The target is a NUDIX hydrolase from Chloroflexota.

Target sequence: MKRKVAAFILRTNPSGVPEMLFHAFVTDPTLPWRLPGGGIEDGEAPEQALYRELREETGLVDLQFIRKLGVQSYYKPYIRADVERHDYLLRASGELPDRWEHQVQGNGADADDIFGFHWLDARHLAGIDEEHRPYLTPDYIPELFKVEQS

Starting minibinder sequence: GEGPLNADERELLALVEKVKAAPVVTKDDIAPLSALLKDGEFDKENPAAARVKPAAQRIIYDFKSDN

Predicted complex (target, then binder):
Amino acid sequence: MKRKVAAFILRTNPSGVPEMLFHAFVTDPTLPWRLPGGGIEDGEAPEQALYRELREETGLVDLQFIRKLGVQSYYKPYIRADVERHDYLLRASGELPDRWEHQVQGNGADADDIFGFHWLDARHLAGIDEEHRPYLTPDYIPELFKVEQS
Amino acid sequence: GEGPLNADERELLALVEKVKAAPVVTKDDIAPLSALLKDGEFDKENPAAARVKPAAQRIIYDFKSDN
């Protein structure tokens, strides 16, 4: 059993359209894009893992916690691992770049990787990995599908 | 129709099968897959070849996503 966290990070663009943060694998560009996140270490609470992974993978701090979306369980046959994934909804505040790259910190399996971050709206989710894409829906994350008018 | 796999496609398949059979998957198992996906030649018109690349991509993704 591997325990993991996934960060569903929202912003609102200047036109009032909600967007979510995803990353490419710059060093393996043929891989599908995914949400930030990673493994929960022994003795680590899921929330501790969430903020540690966000710092290590994105460099972002001061994200507003909104709510826990749920816990998903699935099997990864190619690595022979059962996964328990804790999903969290957060909101980015302030001015953030539309795109950036981040050298992954830490000693994990991706320690030599560079992640390329992009904000995507609900119309551009087809390239997202199959572990996440089915949860990018109005039922699971209504906030991604609601345009805010000013 | 399907054609035979080329040398890179055969090597990628062999690496995929090696990882699937391994009792523990390590960074040393993943690195050759990544290098070959990046540098190899893959015939997008051959259905047999089209099945090998996604299997390798899934293995690498799953390994990296546990971090």

All structures and outcomes below are computational predictions, not laboratory measurements.

## Variant 1

The binder mutations I60V and N67Y leave predicted binding about the same, so the starting design remains the parent sequence. Binder Val60 rests against target Leu31 as isoleucine does, suggesting that a smaller aliphatic group suffices there. At the binder's C-terminus, Tyr67 exchanges the asparagine's contact with target Ala109 for one with target Lys2.

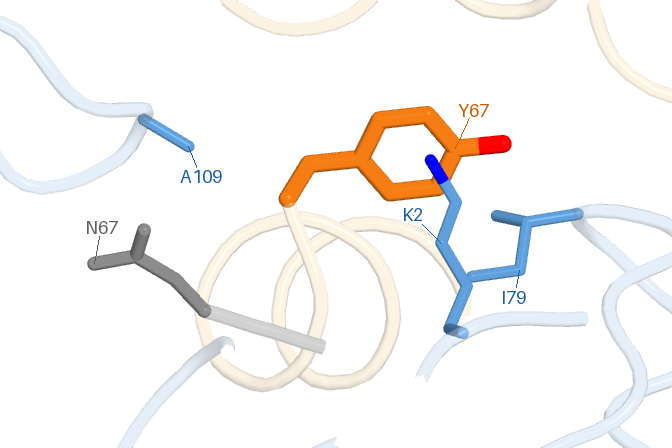
N67Y near target Lys2, Ile79 and Ala109, with the old binder laid onto the new pose (old side chain gray, new orange, target residues blue). The close-ups each come from a single predicted structure, whose polar contacts are dashed; the text follows the consensus of the predictions, so the two can differ.

## Variant 2

K27E with A55G underperforms in silico and is dropped. In the parent sequence, Lys27 of helix 2 lies against target Ala109, and Ala55 of helix 3 grazes target Tyr78. The variant cannot be placed reliably. Glutamate may be repelled by the acidic target loop around Ala109, and glycine may destabilize the helix, but these effects are not separated.

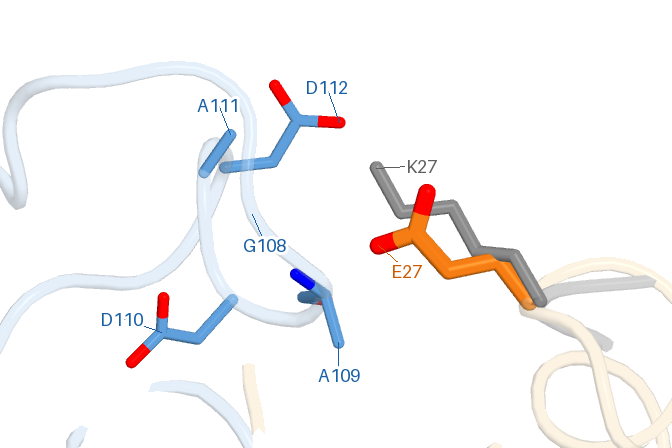
K27E laid onto the parent pose, near target Ala109, Asp110 and Asp112.

## Variant 3

K27R and D62R together are predicted to weaken binding greatly, and neither is kept. Binder Lys27 originally contacts target Ala109, while binder Asp62 forms a salt bridge with target Lys76 close to target Glu131. No dependable binding mode emerges after mutation. Arginine at position 62 could relieve repulsion from the glutamate, but would presumably turn the attraction to the lysine into repulsion.

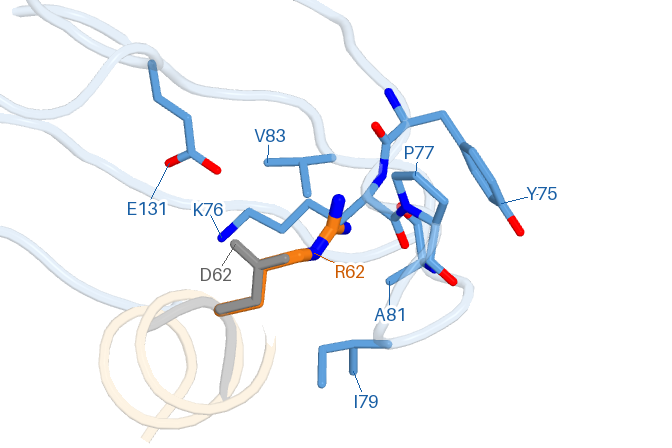
D62R superimposed on the parent pose, with target Lys76, Ile79 and Glu131.

## Variant 4

The calculation is essentially indifferent to A22L with A35E, and the parent sequence stands. Binder Ala22 makes a backbone hydrogen bond to target Arg80, whereas Leu22 only brushes it. Binder position 35 has no persistent contact in either form. A new hydrogen bond from binder Lys38 to the backbone of target Thr27 may offset the loss.

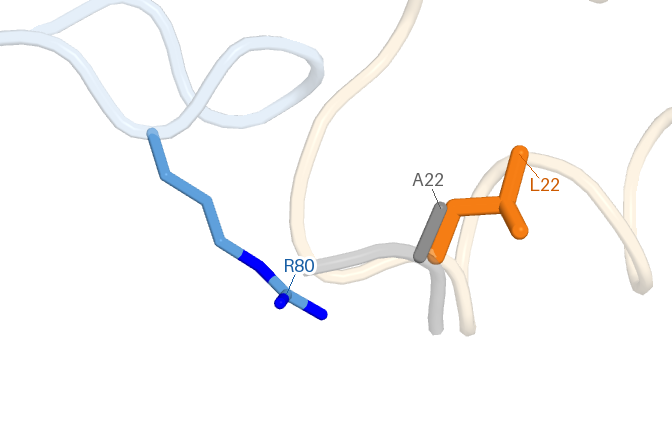
A22L beside target Arg80.

## Variant 5

V24R with S65T is expected to enhance affinity, and the variant becomes the parent sequence. Near the end of helix 3, binder Thr65 keeps serine's hydrogen bond to target Lys76, adds a backbone hydrogen bond to target Lys4 and packs against target Arg34. Binder Tyr61 also engages target Glu131, although binder Arg58 loses its salt bridge to target Asp129.

Binder Arg24 has no lasting contact, where valine grazed target Arg80. Threonine, which adds a methyl group while preserving the hydroxyl, is thus the likelier contributor, but it is not tested alone.

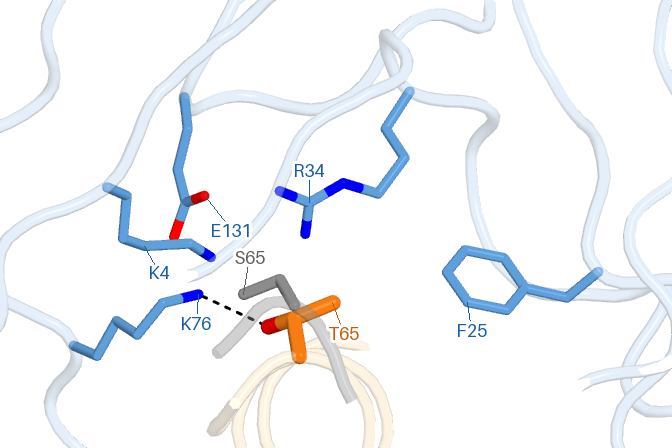
S65T among target Lys4, Arg34 and Lys76.

## Variant 6

The pair F63A and K64R is strongly disfavored by the calculation and is discarded. In the parent's helix 3, Phe63 covers target Ala109, and Lys64 forms salt bridges with target Asp28 and Asp113. The variant's placement is uncertain. Alanine removes most of a nonpolar surface, and arginine keeps the charge but alters its reach and shape; either could be responsible.

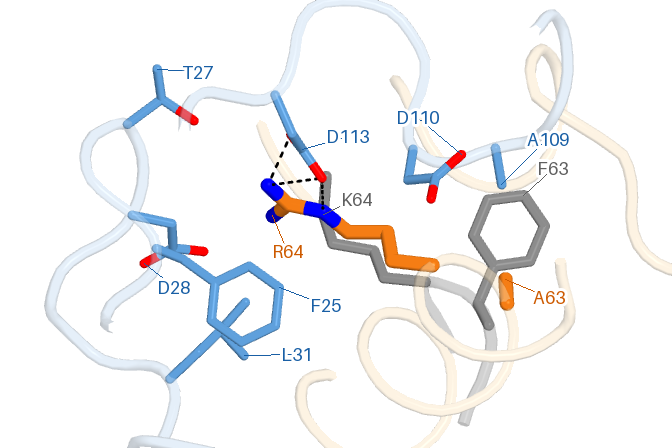
K64R and F63A near target Asp28, Ala109 and Asp113.

## Variant 7

Combining A55M and Y61Q is predicted to weaken binding, so the parent sequence is retained. Binder position 55 still only skims target Tyr78. Binder Tyr61 packs against target Phe25 and Pro32, and both contacts and hydrogen-bonds to target Arg34, Asp129 and Glu131. Gln61 keeps some packing and bonds to target Asp129 and the Pro32 backbone, but loses the hydrogen bonds to Arg34 and Glu131. A flexible amide may fill this partly nonpolar site less well than a ring.

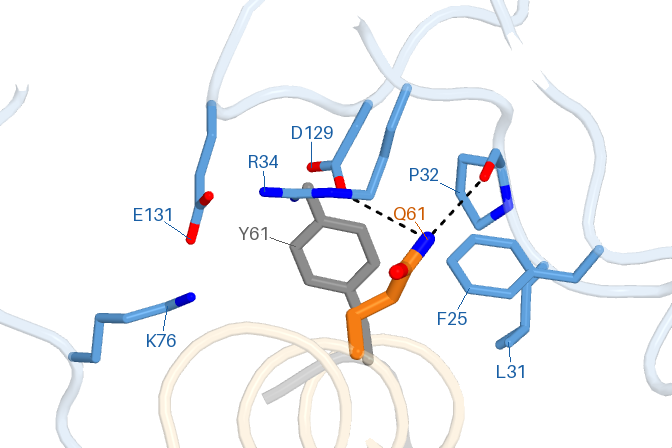
Y61Q surrounded by target Phe25, Pro32, Arg34, Asp129 and Glu131.

## Variant 8

With I59R and D62E, the design underperforms by a wide margin in silico and is not kept. Binder Ile59 and Asp62 both lie against target Tyr78 in the parent, where Asp62 also bonds to that residue's backbone and touches target Lys76 and Ile79. No reliable complex is obtained for the variant. A charge replacing a hydrophobic contact, or a carboxylate extended too far, could disturb this patch.

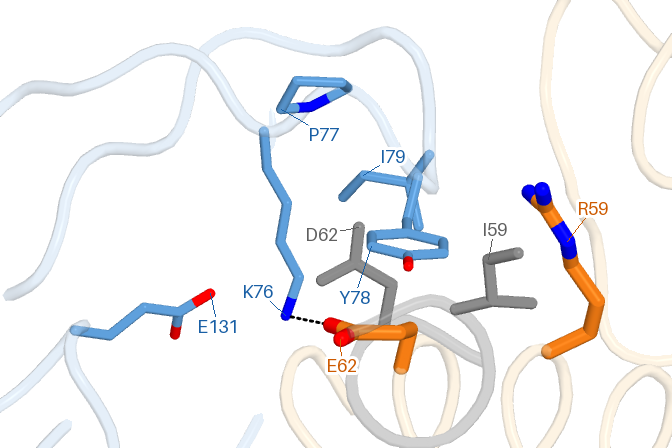
D62E and I59R beside target Lys76, Tyr78 and Ile79.

## Variant 9

L37V plus F63L is expected to reduce affinity and is set aside. Binder Val37 in helix 2 makes fuller contact with target Thr30 than leucine does, while binder Leu63 meets target Ile79 instead of Ala109. Binder Tyr61 loses target Glu131, and binder Lys64 loses its salt bridge to target Asp28, suggesting that helix 3 sits differently.

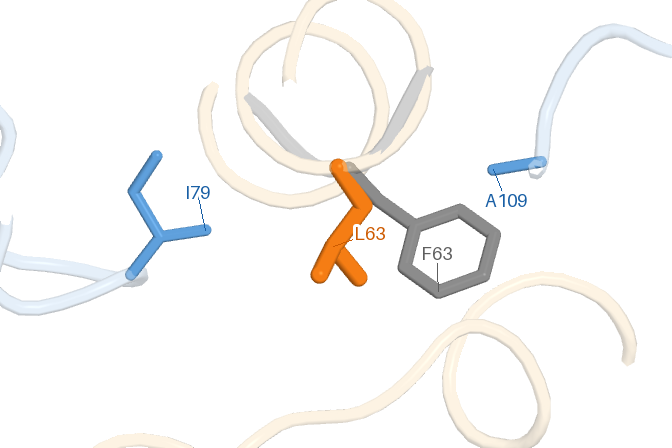
F63L with target Ile79 and Ala109.

## Variant 10

S34Y alone is predicted to weaken binding sharply and is rejected. Binder Ser34, in helix 2, hydrogen-bonds to target Asp28; with tyrosine, the binder finds no well-defined position. Both side chains carry a hydroxyl, so the likely difficulty is the bulk of the ring, which may crowd the target loop.

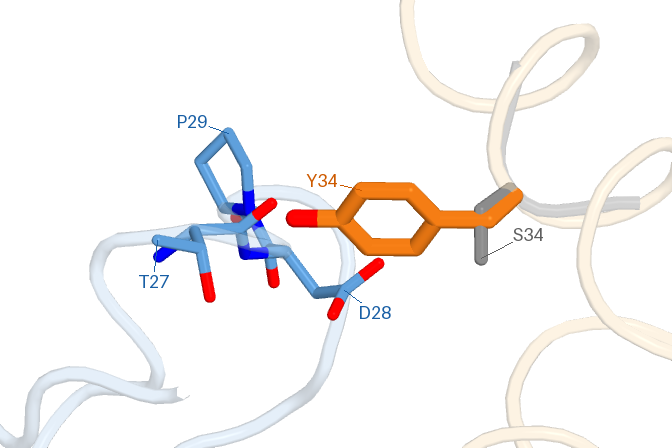
S34Y laid onto the parent pose, near target Thr27, Asp28 and Pro29.

## Variant 11

A50L with Q57I outperforms the parent sequence in silico, and both mutations are carried forward. Binder position 50 has no consistent target contact before or after. Binder Ile57 gives up glutamine's hydrogen bond to the backbone of target Thr30 and packs against target Leu31, while binder Tyr61 loses contact with target Phe25. A hydrophobic partner for Leu31 plausibly helps, although an indirect effect of binder Leu50 cannot be excluded.

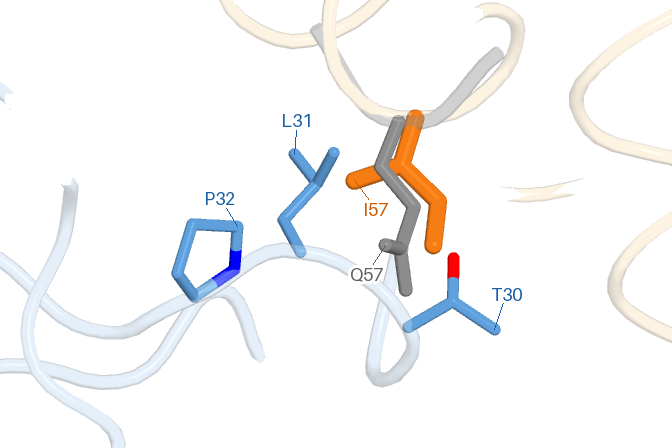
Q57I next to target Thr30, Leu31 and Pro32.

## Variant 12

The calculation disfavors I57T with R58Q, and the parent sequence is unchanged. Binder Thr57 still touches target Leu31, though with a more polar side chain. Binder Gln58 retains contact with target Tyr78 but lacks arginine's packing against target Pro77 and its salt bridges to target Glu130 and Glu131. These losses may outweigh the relief of removing a positive charge near target Lys76.

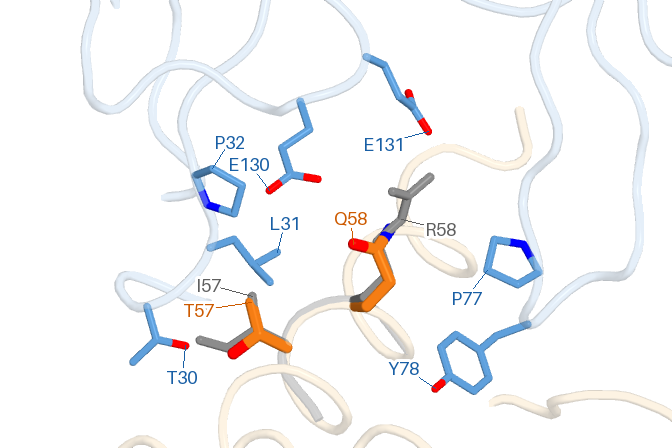
R58Q and I57T with target Leu31, Tyr78, Glu130 and Glu131.

## Variant 13

Reduced affinity is expected from P23W with I59V, and neither is adopted. In the binder loop, Trp23 loses proline's backbone hydrogen bond to target Arg80 and scarcely reaches that residue. Binder Val59 preserves the contact with target Tyr78 using a smaller side chain. Farther along, binder Thr65 and Asp66 lose their bonds to target Lys4 and Lys2, respectively, so the disturbance may extend to the binder's tail.

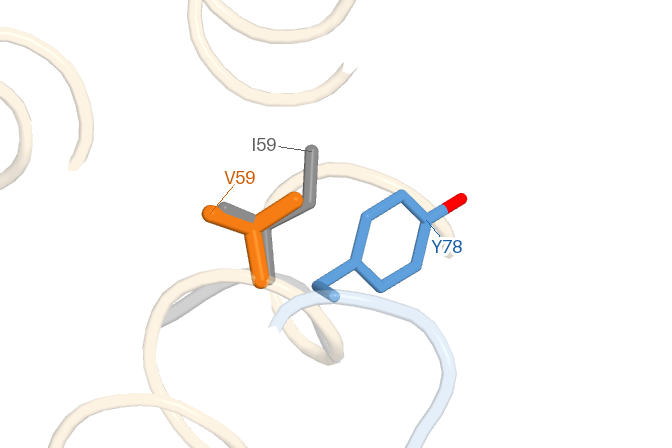
I59V beside target Tyr78.

## Variant 14

Y61L with N67R performs on a par with the parent sequence in silico and does not replace it. Binder Leu61 forfeits tyrosine's hydrogen bonds but fits against nonpolar target Phe25, Leu31 and Pro32. Binder Arg67, replacing a loosely engaged asparagine, forms salt bridges with target Glu53, Glu57 and Asp110 and bonds to the backbone of target Gly37. Leucine may suit position 61 better than glutamine does, or the arginine may compensate for a loss there.

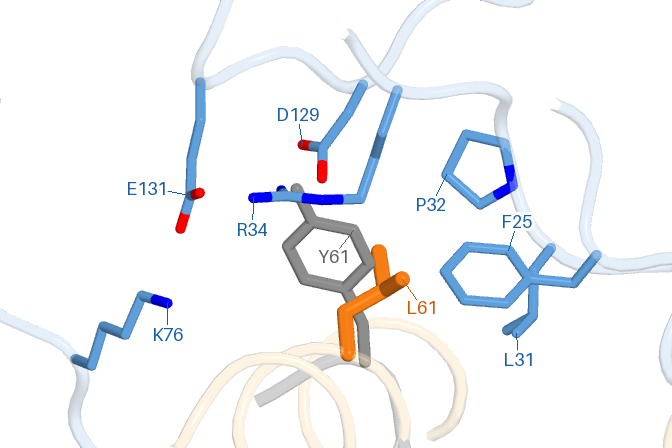
Y61L among target Phe25, Leu31, Pro32 and Arg34.

## Variant 15

The single mutation K20D is predicted to strengthen binding and enters the parent sequence. Binder Lys20 in helix 1 leans on target Tyr78, whereas Asp20 makes a backbone hydrogen bond to target Arg80. In the adjoining binder loop, Val25 pairs backbone to backbone with target Tyr78, and Arg24 meets target Ile79 while approaching the like charge of target Lys2.

A short acidic side chain may suit the surroundings of target Arg80 better than lysine. The same loop contacts appear in variant 14 without a net gain, so they may not explain the improvement alone.

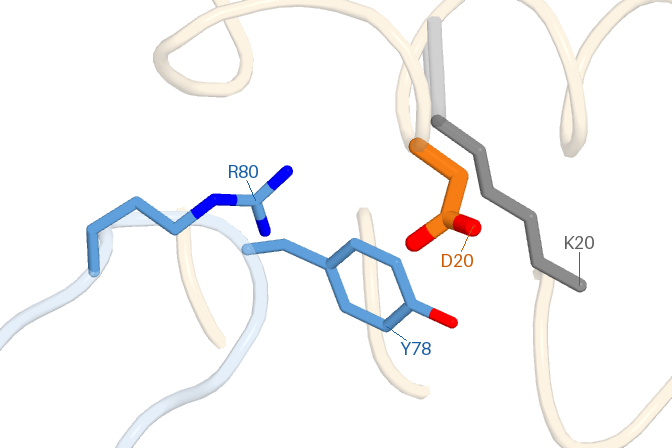
K20D with target Tyr78 and Arg80.

## Variant 16

P23Q underperforms in silico, and proline is retained. Binder Gln23 keeps the backbone hydrogen bond to target Arg80 and adds another through its side chain, but binder Asp20 and Ala22 both lose their backbone bonds to that arginine. Proline's rigidity probably holds the loop in a shape that lets these groups engage together.

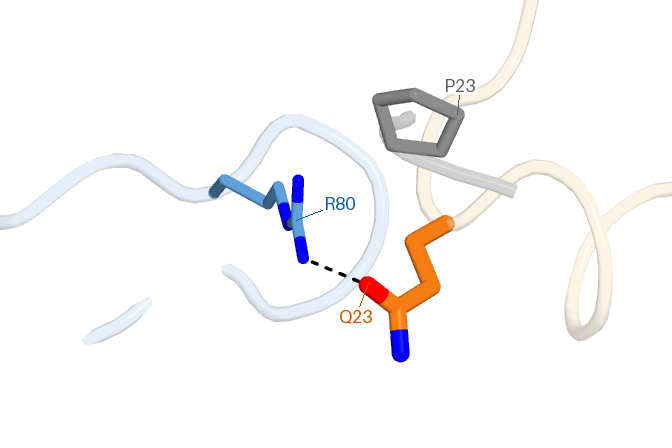
P23Q beside target Arg80.

## Variant 17

R58G with K64R is expected to reduce affinity severely and is not carried forward. In the parent, binder Arg58 pairs with target Glu130 and Glu131, and binder Lys64 with target Asp28 and Asp113. The variant yields no trustworthy arrangement. Glycine removes a charged anchor and may loosen helix 3. K64R also accompanies the large decline in variant 6, but is never tested separately.

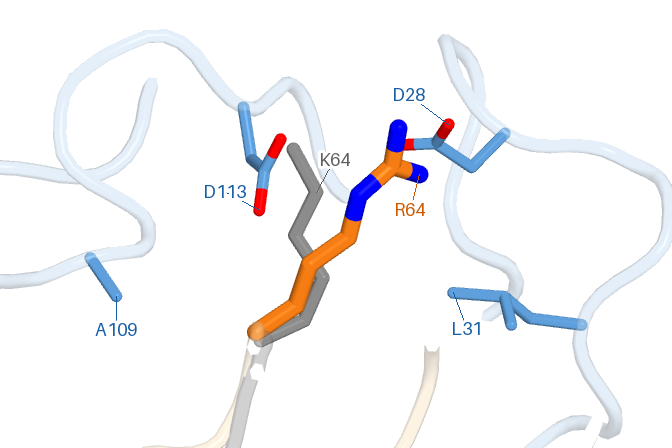
K64R superimposed on the parent pose, near target Asp28 and Asp113.

## Final design and target preferences

The best design is variant 15, which carries K20D, V24R, A50L, Q57I and S65T. It far outperforms the starting design in silico, and its interface is predicted with confidence.

Final sequence: GEGPLNADERELLALVEKVDAAPRVTKDDIAPLSALLKDGEFDKENPAALRVKPAAIRIIYDFKTDN

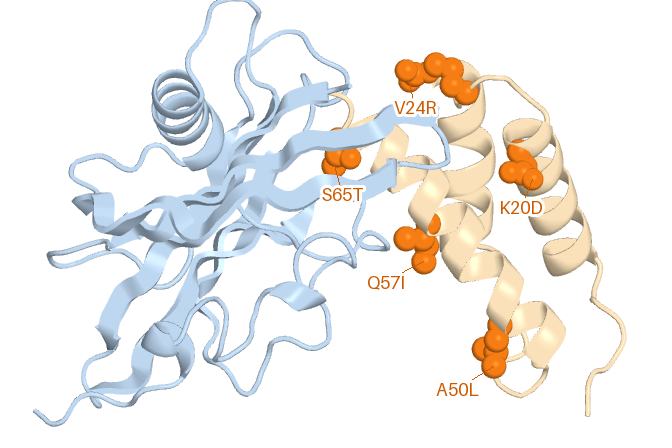
The whole final complex, with the target pale blue, the binder pale orange and side chains that differ from the start shown as orange spheres.

The predictions favor an interface carried mainly by binder helix 3. Aliphatic side chains at positions 57 and 60 cover target Leu31, while binder Ile59 and Phe63 meet target Tyr78 and Ala109, respectively. Complementary charges surround them: binder Arg58 for target Glu130 and Glu131, binder Asp62 for target Lys76, and binder Lys64 for target Asp28 and Asp113. Binder position 61 suits tyrosine, which combines packing with hydrogen bonds, although leucine is tolerated alongside N67R. Position 65 suits a small hydroxyl-bearing residue such as threonine.

Outside that helix, the calculations favor binder Asp20 and Pro23, in a segment that presents its backbone to target Arg80 and Tyr78, and a small serine at binder position 34. They disfavor tyrosine at 34 and glutamine at 23. With less certainty, because the mutations come in pairs, they also argue against glycine in helix 3, smaller side chains at 63, loss of the positive charge at 58, and replacement of binder Lys27, Asp62 or Lys64, even by residues of the same charge.